Researcher: The target is the regulatory protein ArsR from Thermotogaceae, and its helical site mixes greasy side chains with charged and polar ones. How does a binder cover the first kind without stranding the others away from water? The starting point is a 72-residue minibinder.

Target: MKAKNICDINKIHTKKIQKALQNLPSETEINEMSVLFSTLSDQTRLKILYALLSQQLCGCDLAKITLVSKSAVSHQMRILKMTKLVKAKRVGKQVFYSIADEHVKQILLMALSHVREEEK

Starting binder: MSEEEKIYEEYFELFDEAQEAVEELREKNKITDEGLSEFLKMMGALINGDNWEEYLEEVKKFLEAARRALAS

In silico complex, binder last:
């Protein structure tokens, strides 16, 4: 006669699951982060963002740096503004772009630091 | 400018207006999680270039509803 198993799988996981759920970001926050990372996953947009880390630049400068057309840069800048990764400032007839805030800068720096990390 | 580019530019302008309305609604605590999720899905489609034309009428309806909520 087999002895009855004394452990309930639900009982074993309850505390870990409750703690995980307690610390989970809201559905809205998850959706916003998903948009953020989708926006960052494009090579042209990354080149723009890293060029803007040290200085503000106009669209003409960005086109020269990224080697794409001015209209392609304009398209990318609209996406980057929409997702709050860059901001624009008009100075006379020119528009200058910069990184939106310090948190965006830190995300970019941390991502680059991680990629540059050597194993060993 | 091609016809497709003109439609794309119109979509961006509507989306910019919708985003401003959403930001205002969020500040006033007048947008539900479902409303924000709907907006974010439309933004994702625009970012990825996927089926954005299918969302044009939805963006217009969303903007109208958002403006009504702000006026109330």
């Amino acid at each position: 006669m087999k002895a009855k198993n004394i452990c309930d799988i639900n009982k074993i996981h309850t505390k870990k699951i409750q703690k995980a759920l307690q610390n989970l970001p809201s559905e809205t926050e998850i959706n916003e982060m998903s948009v953020l990372f989708s926006t960052l996953s494009d090579q042209t947009r990354l080149k723009i963002l890293y060029a803007l880390l040290s200085q503000q630049l106009c669209g003409c400068d960005l086109a020269k740096i990224t080697l794409v057309s001015k209209s392609a840069v304009s398209h990318q800048m609209r996406i980057l503004k929409m997702t709050k990764l860059v901001k624009a400032k008009r100075v006379g007839k020119q528009v200058f772009y910069s990184i939106a805030d310090e948190h965006v800068k830190q995300i970019l720096l941390m991502a680059l630091s991680h990629v540059r990390e050597e194993e060993k | 400018m091609s016809e497709e580019e003109k439609i794309y530019e119109e979509y961006f302008e509507l989306f910019d207006e919708a985003q401003e309305a959403v930001e205002e609604l969020r500040e006033k605590n007048k947008i539900t999680d479902e409303g924000l999720s709907e907006f974010l899905k439309m933004m994702g489609a625009l970012i990825n270039g996927d089926n954005w034309e299918e969302y044009l009428e939805e963006v217009k309806k969303f903007l109208e509803a958002a403006r009504r909520a702000l006026a109330s």

Modeller: Every structure and binding outcome here is computed, with none measured. Mutations are always in the binder, and each mutant is compared with the parent, the best design up to that point.

Researcher: Is the mutant with F15M and S37N going to bind the target worse?

Modeller: No, it is predicted to bind better, and it becomes the parent. The starting binder has no reliable placement. Now M15, on binder helix 1, rests against target M82, while N37, on helix 2, hydrogen-bonds to target T28 and N31. Each helix has a chemically matched foothold, though neither mutation can take the credit alone.

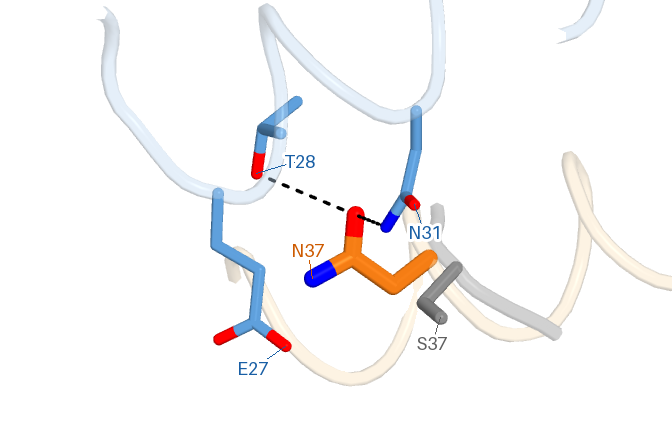
S37N, with the old side chain in gray, the new one in orange, and target E27, T28 and N31 in blue. The close-ups each come from a single predicted structure, whose polar contacts are dashed; some don't hold up in repeat predictions, and the text doesn't count them.

Researcher: Is F12M likely to make the binder stickier?

Modeller: No, likely unchanged, so the parent stays. F12 lies against target R78, I79 and M82, whereas methionine meets target H75 and R78, and binder E23 gains contact with target K84. One sizeable hydrophobic side chain seems able to replace another.

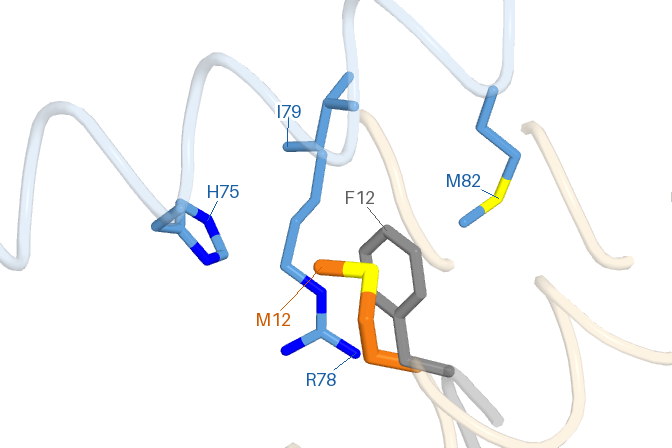
F12M beside target H75, R78, I79 and M82.

Researcher: What is the verdict on D16E: a help, a hindrance, or neither?

Modeller: A predicted help, and it is carried forward. D16 only leans on target M82. Glutamate keeps that contact and, one methylene longer, forms a salt bridge with target R78. This apparently outweighs two losses: binder E13's bridge to that arginine and binder F12's contact with target M82.

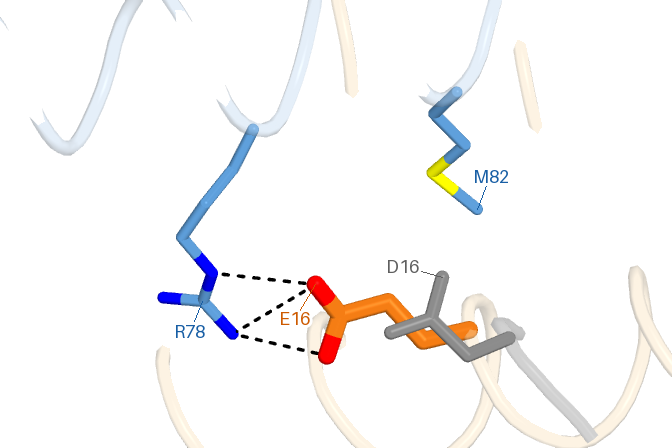
D16E with target R78 and M82.

Researcher: Do M15K and I47W together reduce binding?

Modeller: Yes, predicted binding falls sharply, and the mutant cannot be placed with confidence. In the parent, M15 touches target M82, and I47 fits against target S38 and T83. A charge beside methionine or an oversized indole could be responsible, but there are no dependable new contacts to tell us.

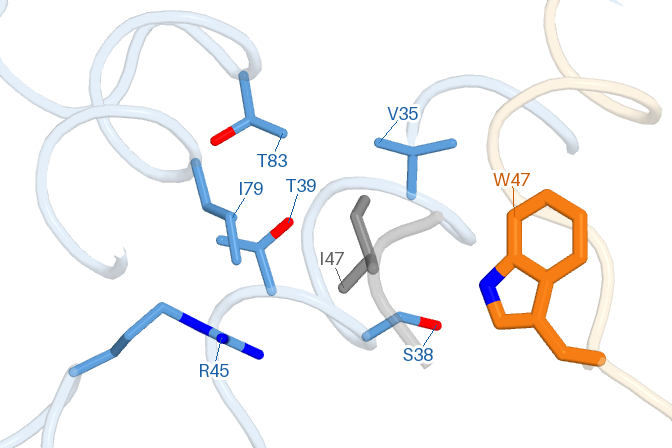
I47W laid onto the parent's pose, among target V35, S38, T39, R45, I79 and T83.

Researcher: Does Y8K with Q19P weaken or strengthen the grip?

Modeller: It greatly weakens the modelled grip. Y8 rests on target H75, while lysine finds no lasting partner. Q19 lies against target M82 and hydrogen-bonds to its backbone, while proline only grazes it. Proline cannot donate that bond and may also distort helix 1. Binder F12 regains target M82, but that does not rescue the pair.

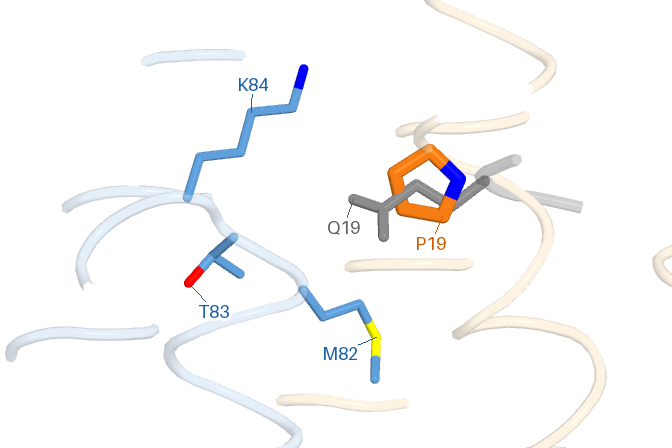
Q19P near target M82, T83 and K84.

Researcher: What happens to binding with F12D and Q19M?

Modeller: It likely drops a long way. D12 hydrogen-bonds to target H75 and forms a salt bridge with target R78, but gives up phenylalanine's contact with target I79. M19 still touches target M82, without the backbone bond. Binder E9 loses its bridge to target R78, and binder M43 and L46 leave target V35 and M82, respectively. The new polar bonds probably cannot repay all that.

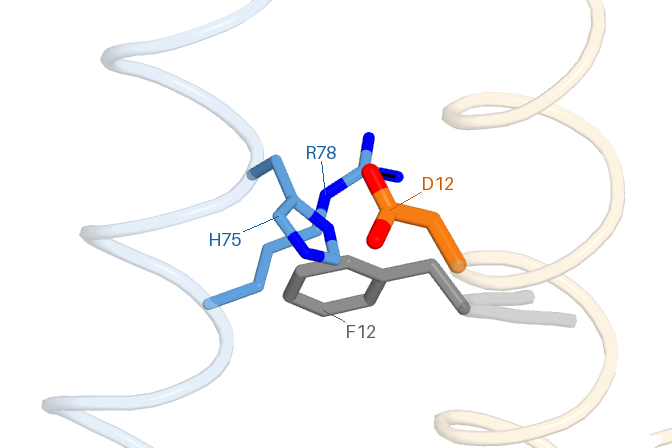
F12D with target H75 and R78, the parent laid onto the mutant's pose.

Researcher: Is the mutant with L40Y and I47E going to bind worse?

Modeller: Yes, far worse in the prediction. Y40 keeps leucine's contacts with target N31, E32 and V35 and adds a hydrogen bond to that glutamate. E47 loses target T83 but hydrogen-bonds to target S38 and pairs with target R45. These contacts do not explain the drop. One possibility is that stripping water from the new polar groups costs more than their bonds return.

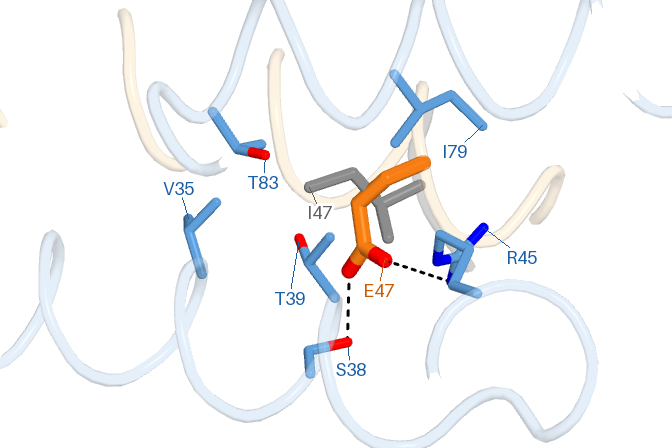
I47E among target V35, S38, T39, R45, I79 and T83.

Researcher: Are F12Y and I47M likely to make it stickier?

Modeller: No, likely much less sticky. The parent sets F12 against target H75, R78 and I79, and I47 against target S38 and T83, but the mutant has no trustworthy binding arrangement. An added hydroxyl and a swap from a branched to a flexible chain both look mild, and the cause remains unresolved.

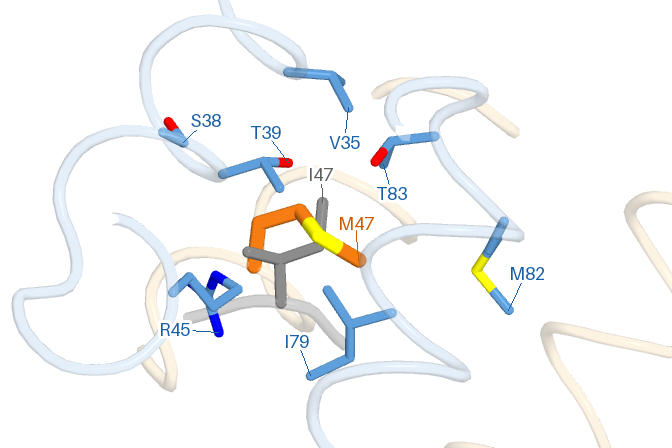
I47M with target V35, S38, T39, R45, I79, M82 and T83.

Researcher: And L40F: a help, a hindrance, or neither?

Modeller: Neither, by the prediction, so it is not kept. The ring covers target N31, E32 and V35, as leucine does. Elsewhere, gains and losses seem to cancel: binder F12 replaces binder M15 on target M82, binder E23 settles against target K84, and binder I47 leaves target T83.

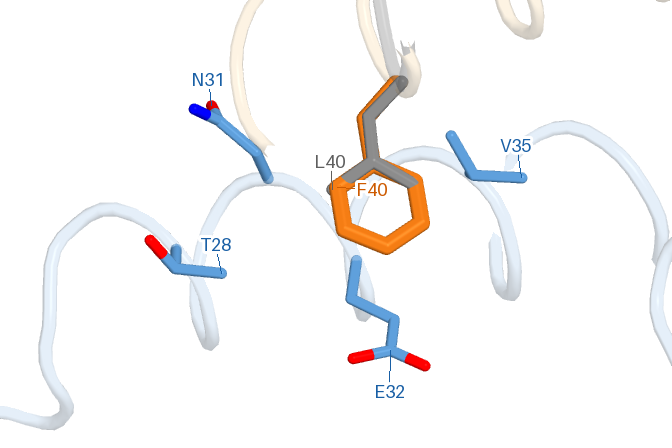
L40F beside target T28, N31, E32 and V35.

Researcher: Does Y8T with E23Y reduce binding?

Modeller: Yes, the computed loss is large. Threonine hardly reaches target H75, where Y8 rests, and Y23 has no stable contact to replace E23's salt bridge with target K84. Binder M15 also leaves target M82, and binder N37 loses its bond to target T28. Both mutations remove an interaction, so either could matter.

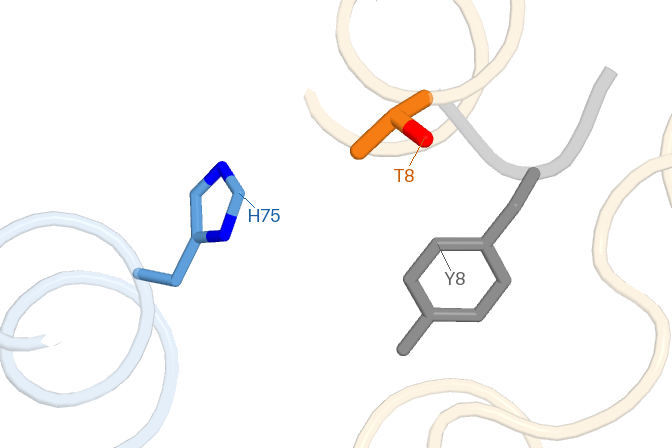
Y8T next to target H75.

Researcher: Do F12P and L46V weaken or strengthen the grip?

Modeller: They are expected to weaken it severely. P12 keeps target R78 but loses target H75 and I79, and the shorter V46 no longer holds target M82. Binder E9's salt bridge goes, as does binder M43's contact with target V35. Binder I47 picks up target T39 and a backbone hydrogen bond with target R45, apparently too little to offset lost packing and a helix-straining proline.

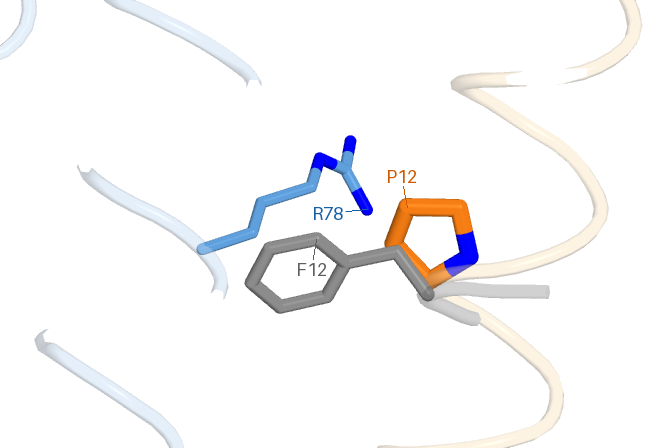
F12P with target R78, the parent laid onto the mutant's pose.

Researcher: What happens to binding in the E13R mutant?

Modeller: It likely stays put, and so does the parent. Both side chains merely brush target R78, which may be why reversing the charge matters so little. Binder L40 loses contact with target V35 at no evident cost.

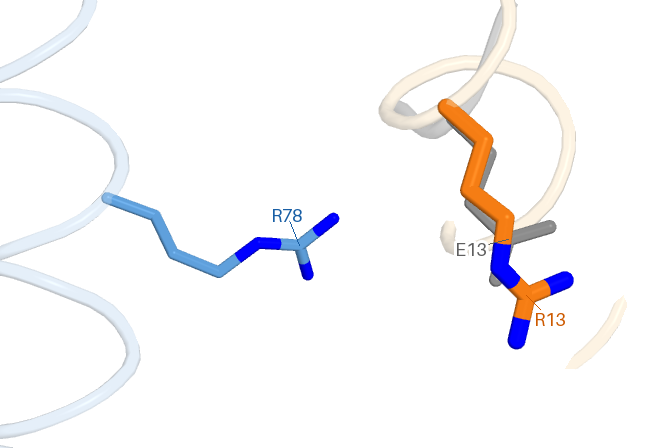
E13R near target R78.

Researcher: Is F12D paired with N48V going to bind worse?

Modeller: Yes, it is predicted to be far worse, with no convincing placement. In the parent, N48 only skims target S38, whereas F12 engages target H75, R78 and I79. Suspicion falls on the aspartate, now present in two poor mutants, although neither isolates it.

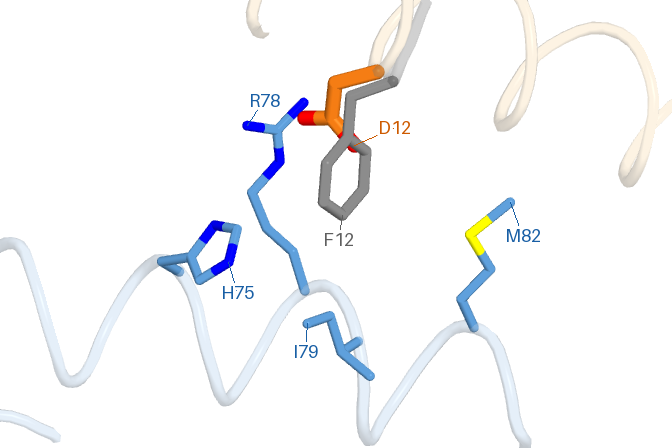
F12D laid onto the parent's pose, with target H75, R78, I79 and M82.

Researcher: Is Q19S likely to make the binder stickier?

Modeller: Yes, likely stickier, and this is the new parent. Serine keeps the hydrogen bond to the backbone of target M82 without glutamine's packing there. Binder F12 takes over from binder M15 on target M82, and binder M43 from binder I47 on target T83. A smaller donor may let the helices settle more comfortably.

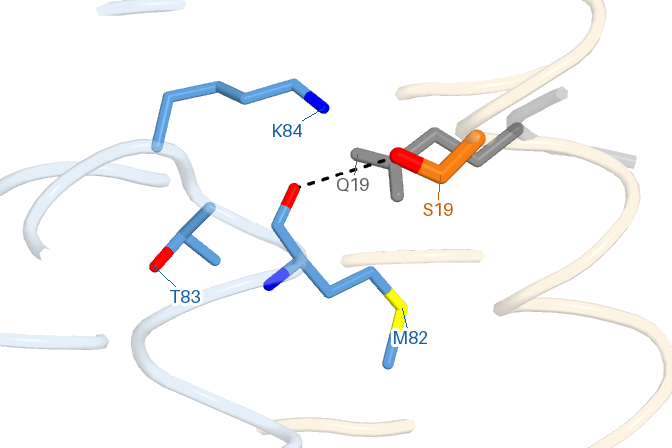
Q19S beside target M82, T83 and K84.

Researcher: What is your verdict on F12M and L40F together?

Modeller: A help to predicted binding, and both are kept. M12 holds target R78 and I79, giving up the ring's contacts with target H75 and M82. F40 covers target N31, E32 and V35 as leucine does, and binder I47 gains target T39. Each mutation is neutral alone on an earlier parent, so the benefit may depend on their combination or on binder S19.

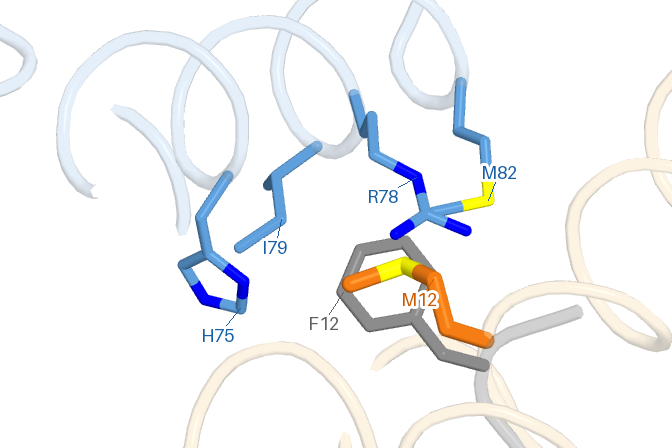
F12M among target H75, R78, I79 and M82.

Researcher: Does G44K reduce binding?

Modeller: Yes, drastically in the model. G44 just grazes target V35; with lysine, the binder shifts and the new side chain scarcely reaches target N31. Binder Y11 replaces binder Y8 on target H75, and binder M15 meets target R78 as binder E9 and M12 lose their holds on it. Glycine probably allows a close approach that leaves no room for a long side chain.

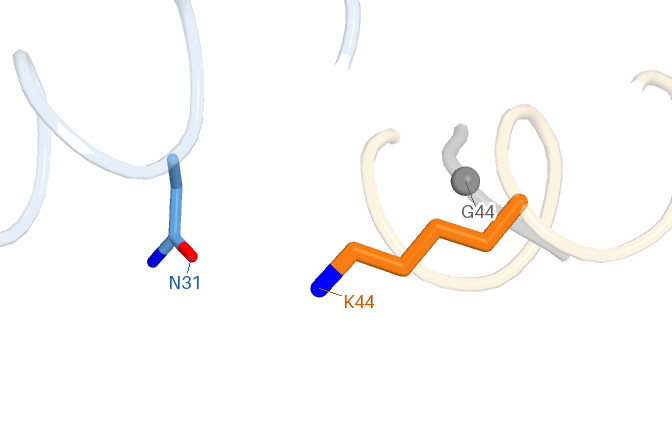
G44K near target N31.

Researcher: Does E13D weaken or strengthen the grip?

Modeller: Neither; the predicted grip is essentially unchanged, and E13 stays. Aspartate turns a glancing contact with target R78 into a salt bridge, and binder E23 gains packing against target K84. Since binder E9 and E16 already pair with that arginine, another carboxylate may have little to add.

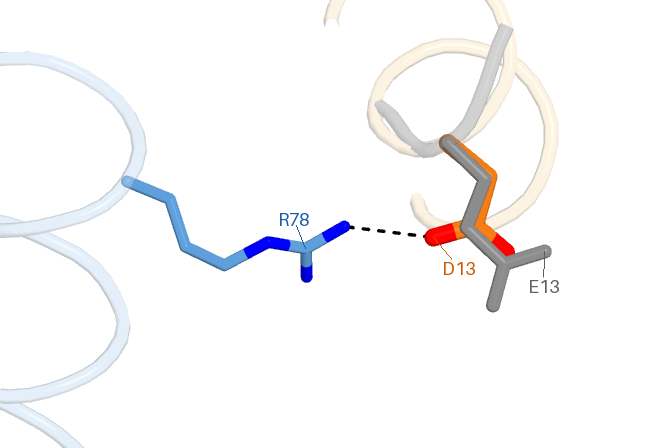
E13D beside target R78.

Researcher: What happens to binding with I47V?

Modeller: It likely holds level, and the parent keeps isoleucine. Both side chains sit against target S38 and T39, suggesting that a compact, branched hydrophobe is enough here.

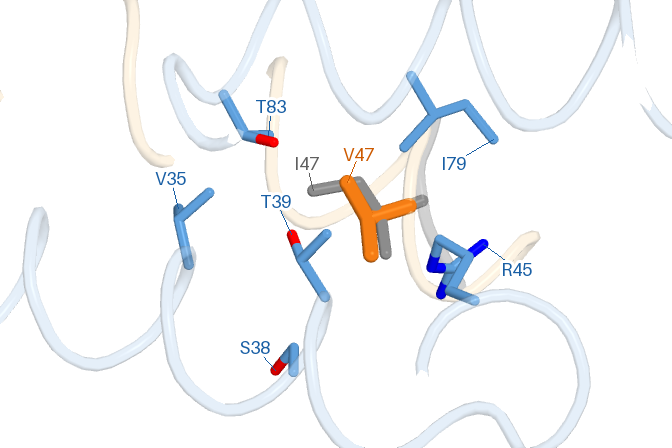
I47V among target V35, S38, T39, R45, I79 and T83.

Researcher: Is the mutant with M12F and M43Y going to bind worse?

Modeller: Yes, it is computed to be much worse. F12 adds target H75 to methionine's contacts. Y43 retains target V35, M82 and T83 and gains hydrogen bonds to that threonine's side chain and backbone, while binder L46 loses target M82. The contacts hardly explain so large a fall. Earlier parents tolerate F12, so I suspect the bulky tyrosine, but the pair leaves that open.

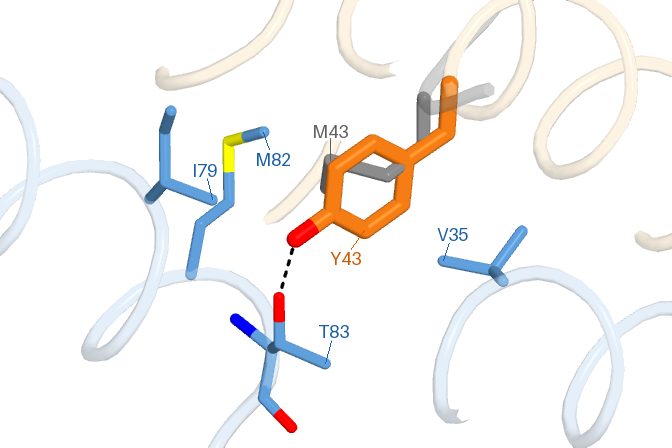
M43Y with target V35, I79, M82 and T83.

Researcher: Which design comes out best overall?

Modeller: The one carrying F12M, F15M, D16E, Q19S, S37N and L40F. It is predicted to bind far better than the start, with a confidently modelled interface.

Final binder: MSEEEKIYEEYMELMEEASEAVEELREKNKITDEGLNEFFKMMGALINGDNWEEYLEEVKKFLEAARRALAS

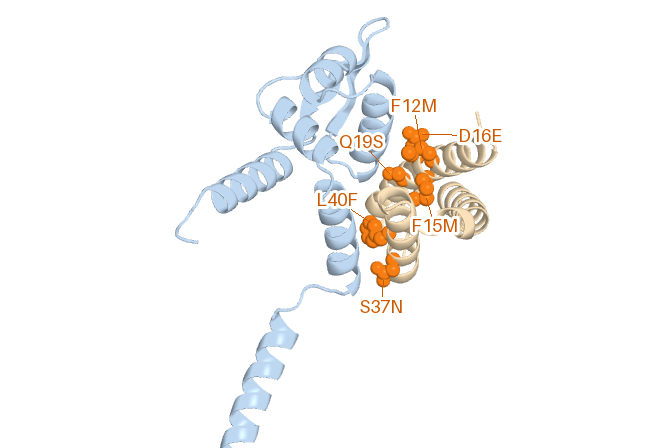
The whole final complex, with the target pale blue, the binder pale orange, and side chains that differ from the start as orange spheres.

Researcher: So what does this target want from a binder?

Modeller: On helix 1, the predictions favor hydrophobic contacts alongside well-placed charges. Binder Y8 lays a ring on target H75, and position 12 suits a sizeable nonpolar side chain against target R78 and I79, methionine in the best design. Binder E9 and E16 pair with target R78, binder E23 with target K84, and binder R26 with target E32. Position 19 favors a small hydrogen-bond donor for the backbone of target M82.

On helix 2, they favor the amide of binder N37 for target T28 and N31, within an otherwise greasy face. Binder L36 covers target T28, and binder F40 covers target N31, E32 and V35. The flexible binder M43 spans target V35, M82 and T83, binder L46 reaches target M82, and isoleucine or valine at binder position 47 meets target S38 and T39.

They argue against a long side chain at binder position 44. Less certainly, because the evidence comes from paired mutations, they disfavor proline in helix 1, aspartate at 12, tyrosine at 43, bulk or charge at 47, and giving up Y8 or E23. Extra hydrogen bonds and salt bridges do not by themselves improve predicted binding, so add them only where the hydrophobic fit survives.